The starting design was a nanobody directed at a HicB family antitoxin, part of a type II toxin-antitoxin system from an uncultured Slackia species.

Target sequence: MGKYIYDAVLTPEEEGGYSVDVPALPGCFTCGDDYRDAVFMAADAMKTWIAAALADGRALPPYERAEAPEGCERVSVFVEALED

Starting nanobody: DVQLVESGGGSVQAGGSLRLSCAASGRTFRIPHAAWFRQAPGKEREFVVAIQVEYGRISYADSVKGRFTISVDNAKDTVYLQMNSLKPEDTAVYYCAAIIRTGGTGRAKRYWGLGTQVTVSS

The two are predicted to dock like this:
Amino acid sequence: MGKYIYDAVLTPEEEGGYSVDVPALPGCFTCGDDYRDAVFMAADAMKTWIAAALADGRALPPYERAEAPEGCERVSVFVEALED
Amino acid sequence: DVQLVESGGGSVQAGGSLRLSCAASGRTFRIPHAAWFRQAPGKEREFVVAIQVEYGRISYADSVKGRFTISVDNAKDTVYLQMNSLKPEDTAVYYCAAIIRTGGTGRAKRYWGLGTQVTVSS
Repeated sequence: MGKYIYDAVLTPEEEGGYSVDVPALPGCFTCGDDYRDAVFMAADAMKTWIAAALADGRALPPYERAEAPEGCERVSVFVEALED
Repeated sequence: DVQLVESGGGSVQAGGSLRLSCAASGRTFRIPHAAWFRQAPGKEREFVVAIQVEYGRISYADSVKGRFTISVDNAKDTVYLQMNSLKPEDTAVYYCAAIIRTGGTGRAKRYWGLGTQVTVSS
């Protein structure tokens, strides 16, 4: 199990909940029904992204602090993913 | 339930242009995120471009920056990809992905399209 951390940007949606993207991981995005769900879904999306990258033999991006626009939340999300 | 259907694929000579559309069927309220991915034969699916609609934040893969443009028309529930200056290396099946909130219980979900073939000949 490898240990990874990346920043997610949570964007509040007009109807409630959040859309989620992980800027360091291109194409890693999801959504959640509330803040807690969005953080959980971010971790799940990150695990999937990381597993696919490792299966393809690609190096993972380094951690970089994400910039969140005004009105958005930035949260650092820790995940464990299989490296084998 | 919601389905994403891509159209606009086809064959074009290098240097040409194509415009892909990705229409959401069923009842949708909005599309807060959309992206295009592509998969060439024998390769893994790769990221092309994504947009966060509320803030207009767009992320392009380096290989397409300056040539491809993504947009979302929430009035038509449609995602577009304008592809200019096409190269043989752009040959792939293109897939649309989007976060869509439906009118029912309001849970937003990520959906994938079925894909449309783009072939660029030299």

Every structure and binding outcome here was computed, and nothing was measured. Residues are numbered sequentially along each chain, not by an antibody scheme, and all changes were in the binder.

The nanobody sat mainly on the target's strands. From CDR1, P32, H33 and A35 covered target E13, S19, D21 and F29. From CDR2, Q52, E54 and Y55 gathered around target T11, while R57 formed a salt bridge with target D21. In CDR3, I99 lay across target F29, T30 and C31. Framework F47 rested on target P26 and G27, and framework E44 sat near the similarly charged target D56.

Round 1 combined R107H and R110F in CDR3. R107 had formed a salt bridge with target D37, and R110 a hydrogen bond to the backbone of target G27. Predicted binding was essentially unchanged. The histidine hydrogen-bonded to target D33 and the phenylalanine leaned on target F29, perhaps trading old contacts for comparable ones. The starting design remained the current lead.

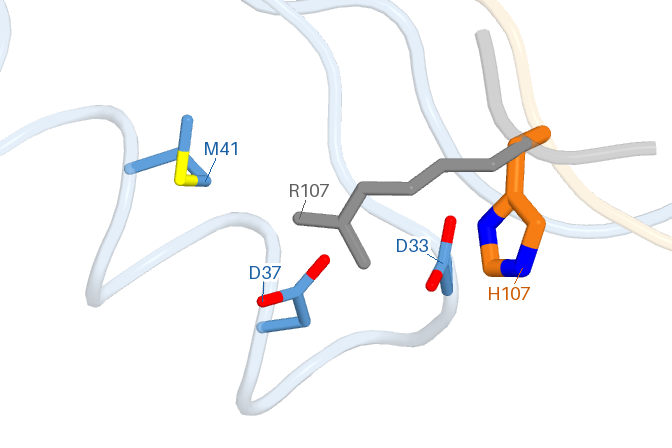
R107H near target D33, D37 and M41, with the old side chain in gray, the new one in orange and target residues in blue. These views use one predicted model apiece and draw its polar contacts as dashes; the discussion ignores those that don't recur across predictions.

Round 2 made the changes F29Y and Y55S. Binder F29 had no consistent partner, while Y55 touched target T11 and C72. Predicted affinity hardly moved, and neither change was kept. The new tyrosine reached target E15, whereas the serine only grazed target T11, so a gain may have offset a loss.

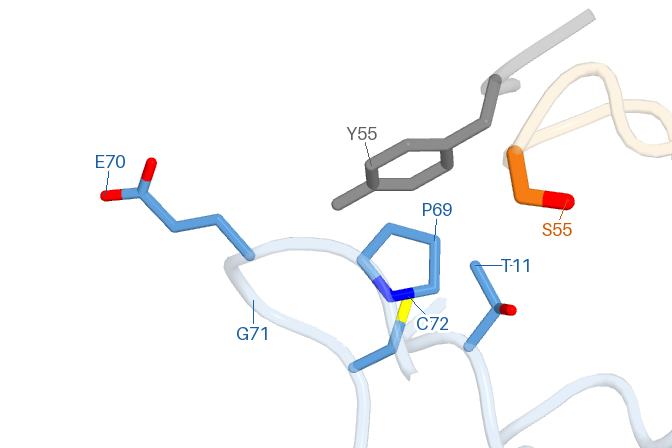
Y55S beside target T11, P69 and C72.

Round 3 paired R57Y with R110L, replacing the arginines that bonded to target D21 and G27. Predicted affinity fell, and the pair was dropped. The complex could not be modelled reliably, so no new contacts could be read. Losing the salt bridge was a plausible cause, but the changes were not separated.

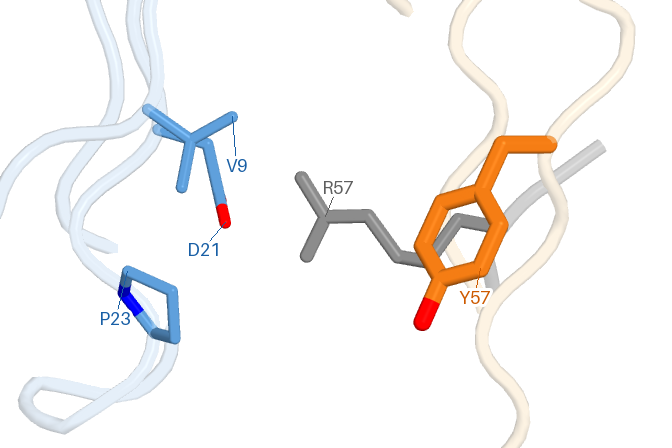
R57Y with target V9, D21 and P23.

In round 4, F29Y came with R101F, both at binder positions lacking a lasting contact. Predicted binding stayed about level, and the current lead stood. F101 settled against target E13 and E15, but Y29 found no regular partner. Contacts lapsed elsewhere, including the bridge from binder R107 to target D37, possibly cancelling any benefit.

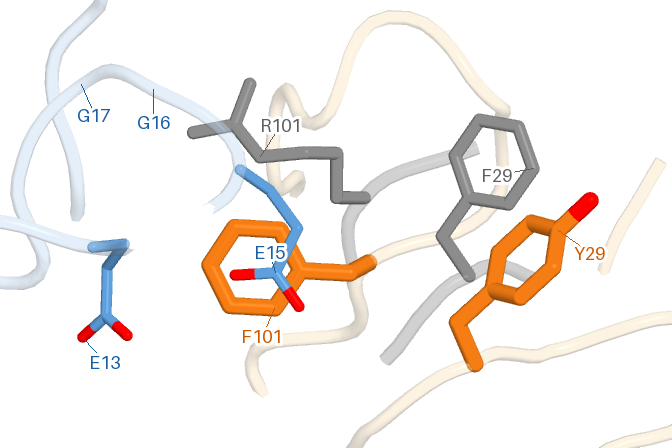
R101F and F29Y near target E13, E15 and G16.

Round 5 tested A108M alone, at a CDR3 position where alanine touched only target C31. Predicted affinity rose sharply, and this became the current lead. The methionine retained that contact and extended to target E13, G17 and Y18. A long, flexible, nonpolar side chain probably filled space that a methyl group left open. Glycine has no side chain, so target G17 allows a close approach. The gain came even though binder R107 and R110 lost their original polar bonds.

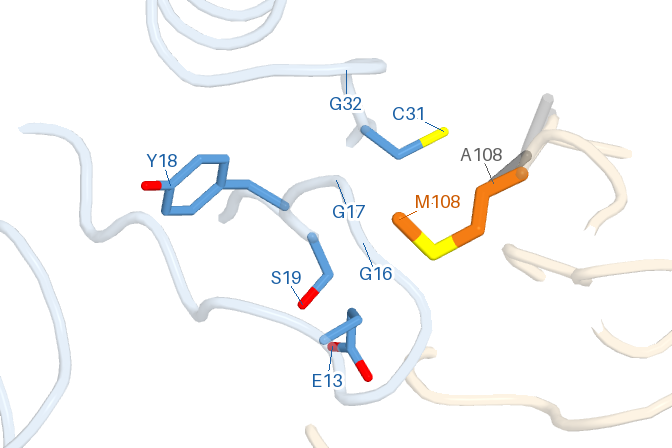
A108M among target E13, G17, Y18 and C31.

Round 6 brought together Y55W and A97G. In the current lead, Y55 lay against target T11, P69 and C72, and A97 only brushed target F29. Predicted affinity was lower, so both were discarded. Tryptophan held target P69 and C72 but not T11, and glycine stayed marginal. The larger ring may have fitted poorly, or glycine may have loosened the base of CDR3.

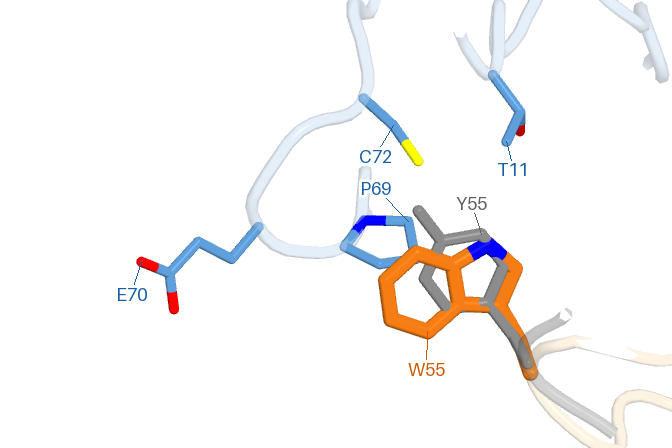
Y55W next to target T11, P69 and C72.

Round 7 introduced H33I and T102N. H33 touched target D21 and F29, while T102 made no regular contact. The pair was expected to enhance affinity greatly and joined A108M in the current lead. Isoleucine lay against target S19 and F29, and N102 remained without a partner. A branched hydrocarbon plausibly suited the target's aromatic ring better than a polar histidine did, although neither change was tested alone.

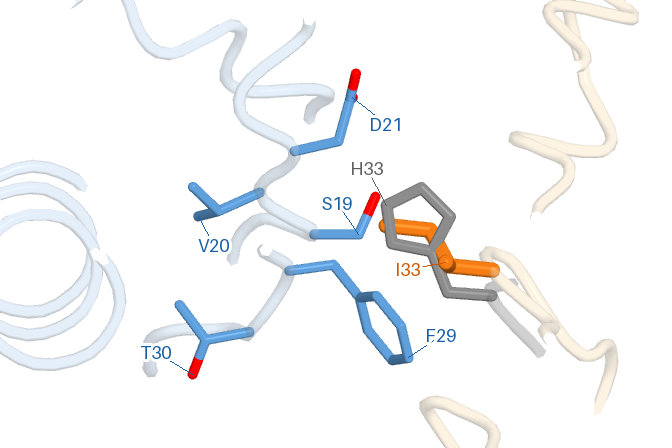
H33I beside target S19, D21 and F29.

Round 8 changed only I99, which spanned target F29, T30 and C31, making I99N. Predicted affinity fell steeply, and isoleucine was retained. Asparagine still touched target F29 and C31 and even hydrogen-bonded to the backbone of target T30. However, binder F37 lost target F29, and binder M108 lost target G17 and Y18. A polar amide apparently disturbed a nonpolar cluster, at a cost the hydrogen bond could not repay.

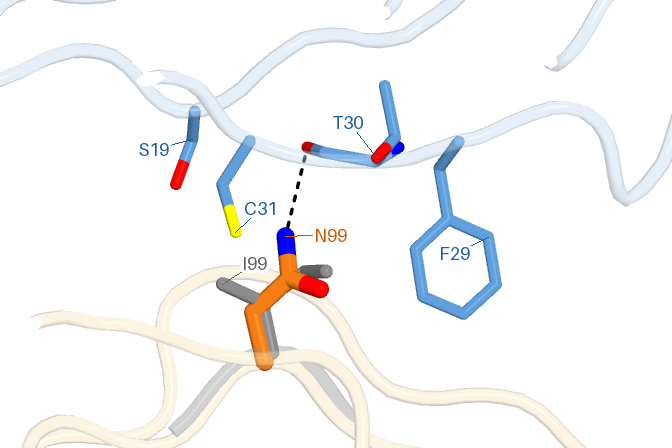
I99N against target F29, T30 and C31.

Round 9 joined P32R to Y55N. The proline rested on target E13 and S19, and the tyrosine on target P69 and C72. Predicted binding was much reduced, and the pair was rejected. R32 formed a salt bridge with target E13, while binder R30 switched from that glutamate to target E15. N55 kept only target P69. The arginine thus seemed to take over an existing pairing, while the design gave up both proline's rigidity and tyrosine's broad surface.

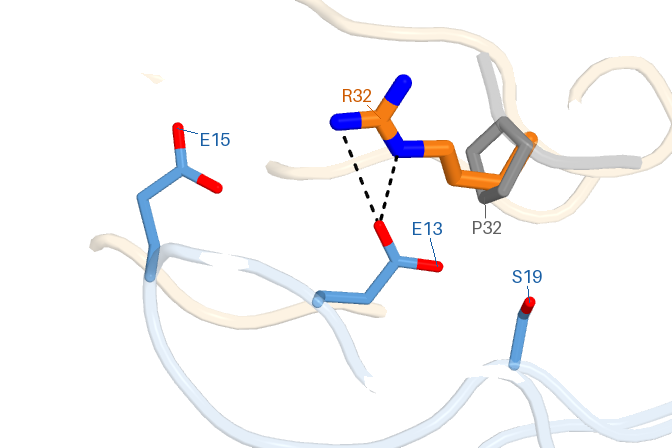
P32R with target E13, E15 and S19.

The changes in round 10 were R30Y and I99K. R30 had a salt bridge to target E13, and I99 covered the target strand from F29 to C31. Predicted affinity was far lower, leaving the current lead in place. No trustworthy binding arrangement emerged. A charge in the nonpolar cluster would probably be costly, consistent with I99N, but R30Y may also have contributed.

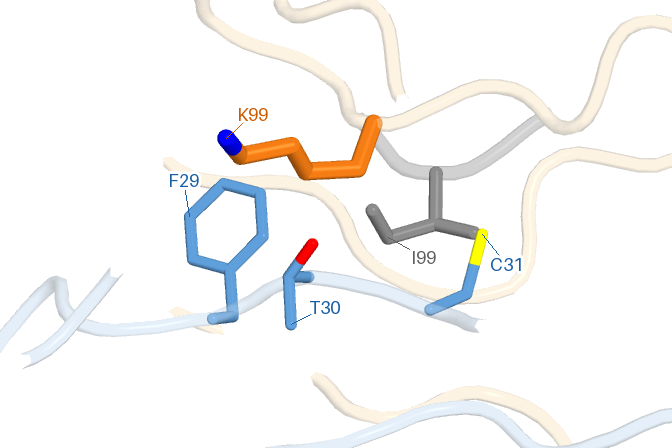
I99K near target F29, T30 and C31.

Round 11 combined R57F with A97G, replacing the binder's salt-bridge partner for target D21 and the alanine at the fringe of target F29. These changes were expected to reduce affinity and were not kept. Phenylalanine touched target P23 instead, and glycine again made little contact. Both aromatic replacements of R57 had now accompanied a decline, suggesting that the bridge mattered, though A97G had also appeared in an earlier decline.

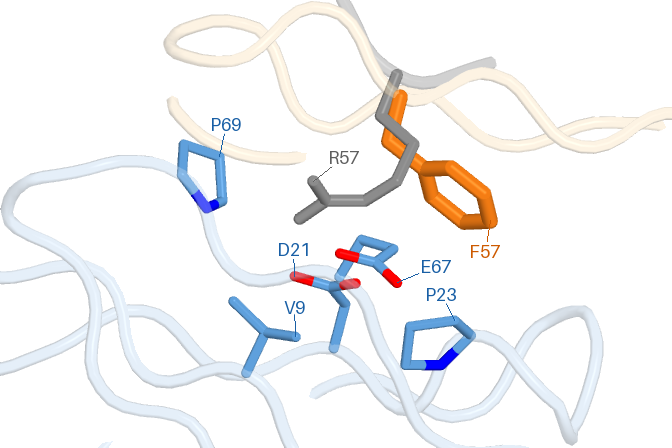
R57F among target D21, P23 and P69.

Round 12 tried R107K and R110W. By now R107 paired with target D33, while R110 touched target F29 and hydrogen-bonded to its backbone. Predicted binding was much the same, and the current lead was retained. Lysine preserved the salt bridge. Tryptophan lay against target F29, whose contacts shifted from binder A35 and F37 to binder A50. Both positions seemed tolerant of substitution.

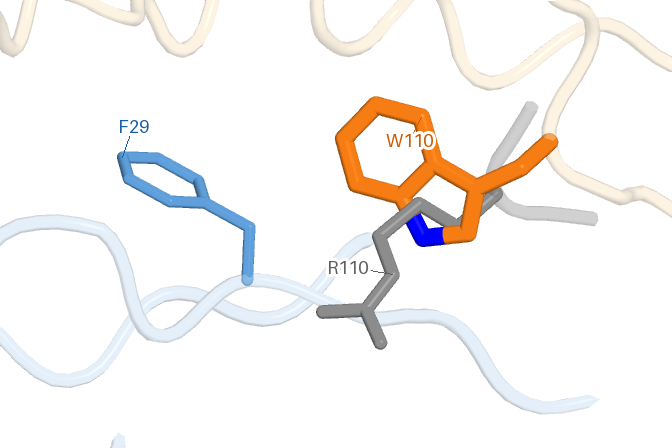
R110W beside target F29.

Round 13 examined R101H alone. In the current lead, this CDR3 arginine lay along target E15, formed a salt bridge with it and hydrogen-bonded to the backbone of target G16. Predicted affinity dropped, so arginine stayed. Histidine touched target E15 but made neither bond, and binder R30 lost its bridge to target E13. The shorter, mostly neutral side chain may have supplied too little in place of those interactions.

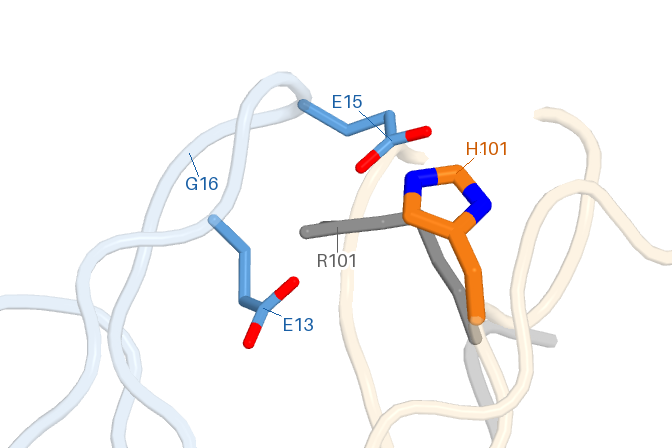
R101H near target E13, E15 and G16.

Round 14 paired I33V with Y55P. I33 contacted target S19 and F29, and Y55 contacted target P69 and C72. A large fall in predicted affinity followed, and neither change survived. Valine reached only target F29, and proline only target P69. Both side chains covered less surface, and proline may also have strained CDR2, but their shares could not be separated.

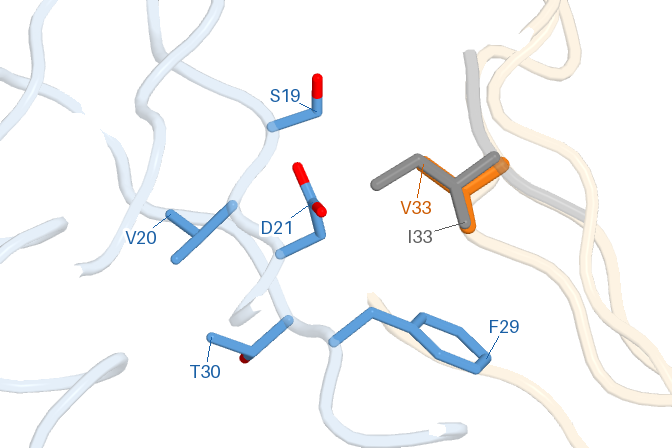
I33V with target S19, D21 and F29.

Round 15 made Y55I and I99M, at the binder positions facing target P69 and C72 and the strand around target T30, respectively. Predicted binding was reduced, and the current lead stood. I55 lost target C72. M99 retained all of isoleucine's partners, although binder M108 slipped off target G17. Staying hydrophobic was evidently not enough, and shape probably mattered at one or both positions.

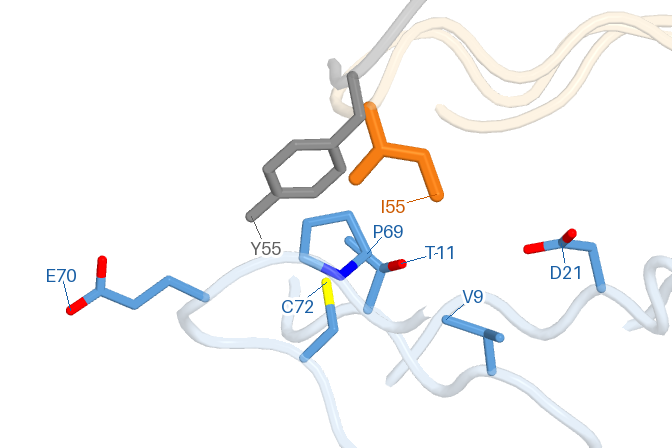
Y55I near target T11, P69 and C72.

Round 16 tested R101I with R110L, replacing the arginines that engaged target E15 and G16 and target F29, respectively. Predicted affinity held roughly steady, and the pair was not adopted. I101 lay against target E13 and E15, and L110 against target F29. Binder R30 gained a salt bridge to target E15, which may have helped compensate. The tolerance of leucine here also pointed toward R57Y as the cause of the decline in round 3.

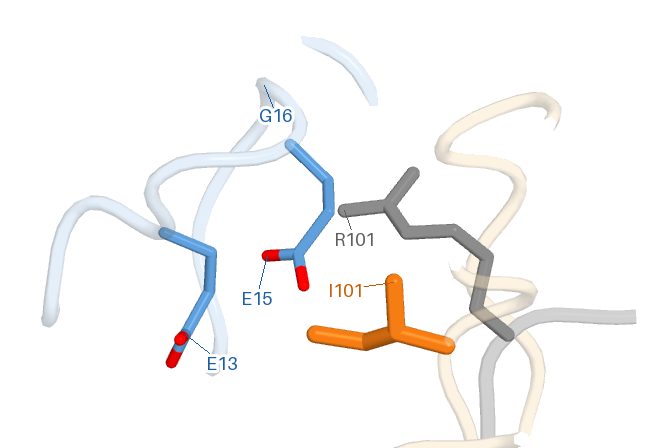
R101I beside target E13, E15 and G16.

Round 17 made the single change R101K, again at the arginine bonded to target E15 and G16. Predicted affinity was lower, and the change was set aside. Lysine hydrogen-bonded to the backbone of target E14 and G16 but no longer lay along or paired with target E15. Binder R107 also lost its bridge to target D33. Positive charge alone therefore seemed insufficient. Since isoleucine and phenylalanine had been tolerated alongside other changes, close contact across these glutamates may have mattered too.

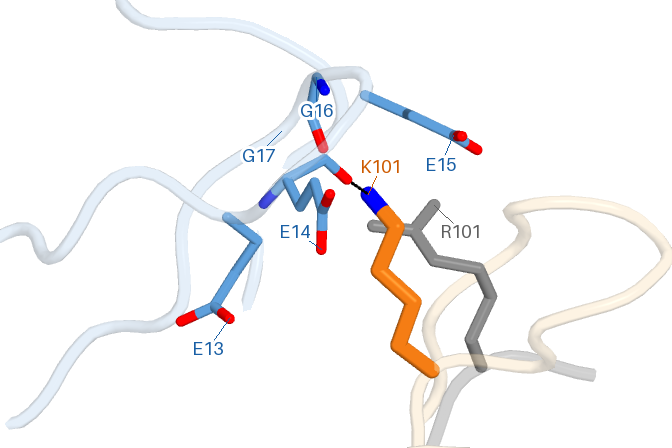
R101K near target E14, E15 and G16.

Round 18 combined R30S and E54K. R30 formed a salt bridge with target E13, while E54 scarcely reached target T11. Predicted binding was improved, and this design became the current lead. Serine had no consistent partner, but K54 rested on target T11 and hydrogen-bonded to the backbone of target P12. Binder Q52 and R57 also gained contacts. E54 had sat near target E13 in several models, so reversing its charge plausibly suited this acidic region, though the pair shared the credit.

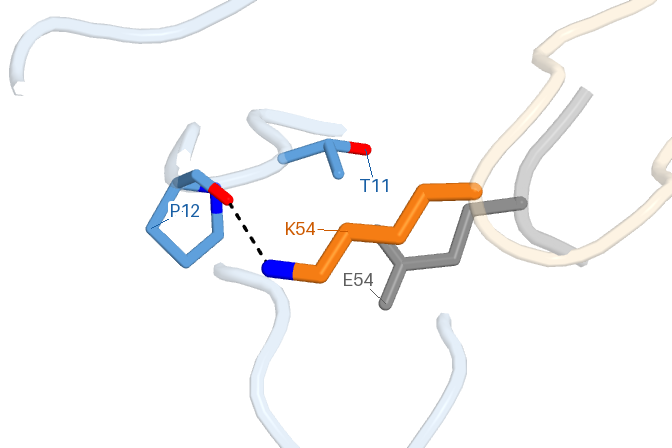
E54K with target T11 and P12.

That design was the best overall. It carried R30S, H33I, E54K, T102N and A108M, with a confidently modelled interface and a predicted affinity far higher than at the start.

Final nanobody: DVQLVESGGGSVQAGGSLRLSCAASGRTFSIPIAAWFRQAPGKEREFVVAIQVKYGRISYADSVKGRFTISVDNAKDTVYLQMNSLKPEDTAVYYCAAIIRNGGTGRMKRYWGLGTQVTVSS

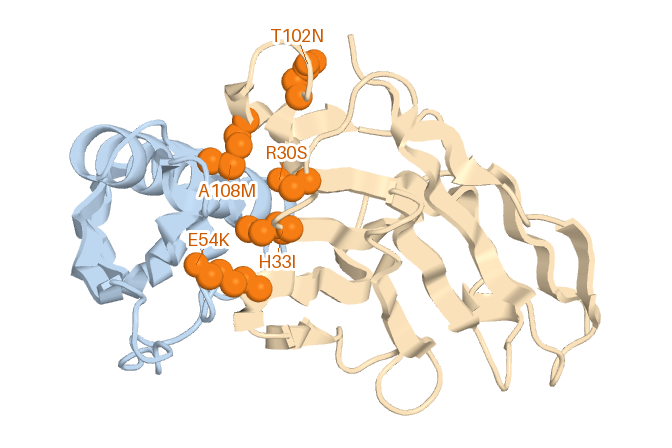
The whole final complex, with the target in pale blue, the binder in pale orange and side chains that differ from the start as orange spheres.

Taken together, the predictions favored a nonpolar core over target F29, T30 and C31, extended toward target G17 and Y18. The clearest evidence was for isoleucine at binder position 99 and a long hydrophobic side chain, methionine, at 108, since each position was tested alone. Isoleucine at binder position 33 fitted the same pattern, with support from paired changes.

Around this core, the models favored binder side chains that complemented the target's acidic surface: R57 facing target D21, R101 along target E15, and K54 beside target T11 and P12. Binder Y55 seemed best kept against target P69 and C72, although serine was tolerated in one early pair. Binder positions 107 and 110 were more permissive, and the salt bridge from binder R30 appeared dispensable.

The predictions argued against polar or charged residues at binder position 99 and against histidine or lysine at 101. Less directly, they disfavored aromatic residues at 57, glycine at 97 and arginine at 32. An added hydrogen bond or salt bridge did not by itself raise predicted affinity, and the favored designs kept the close nonpolar fit intact.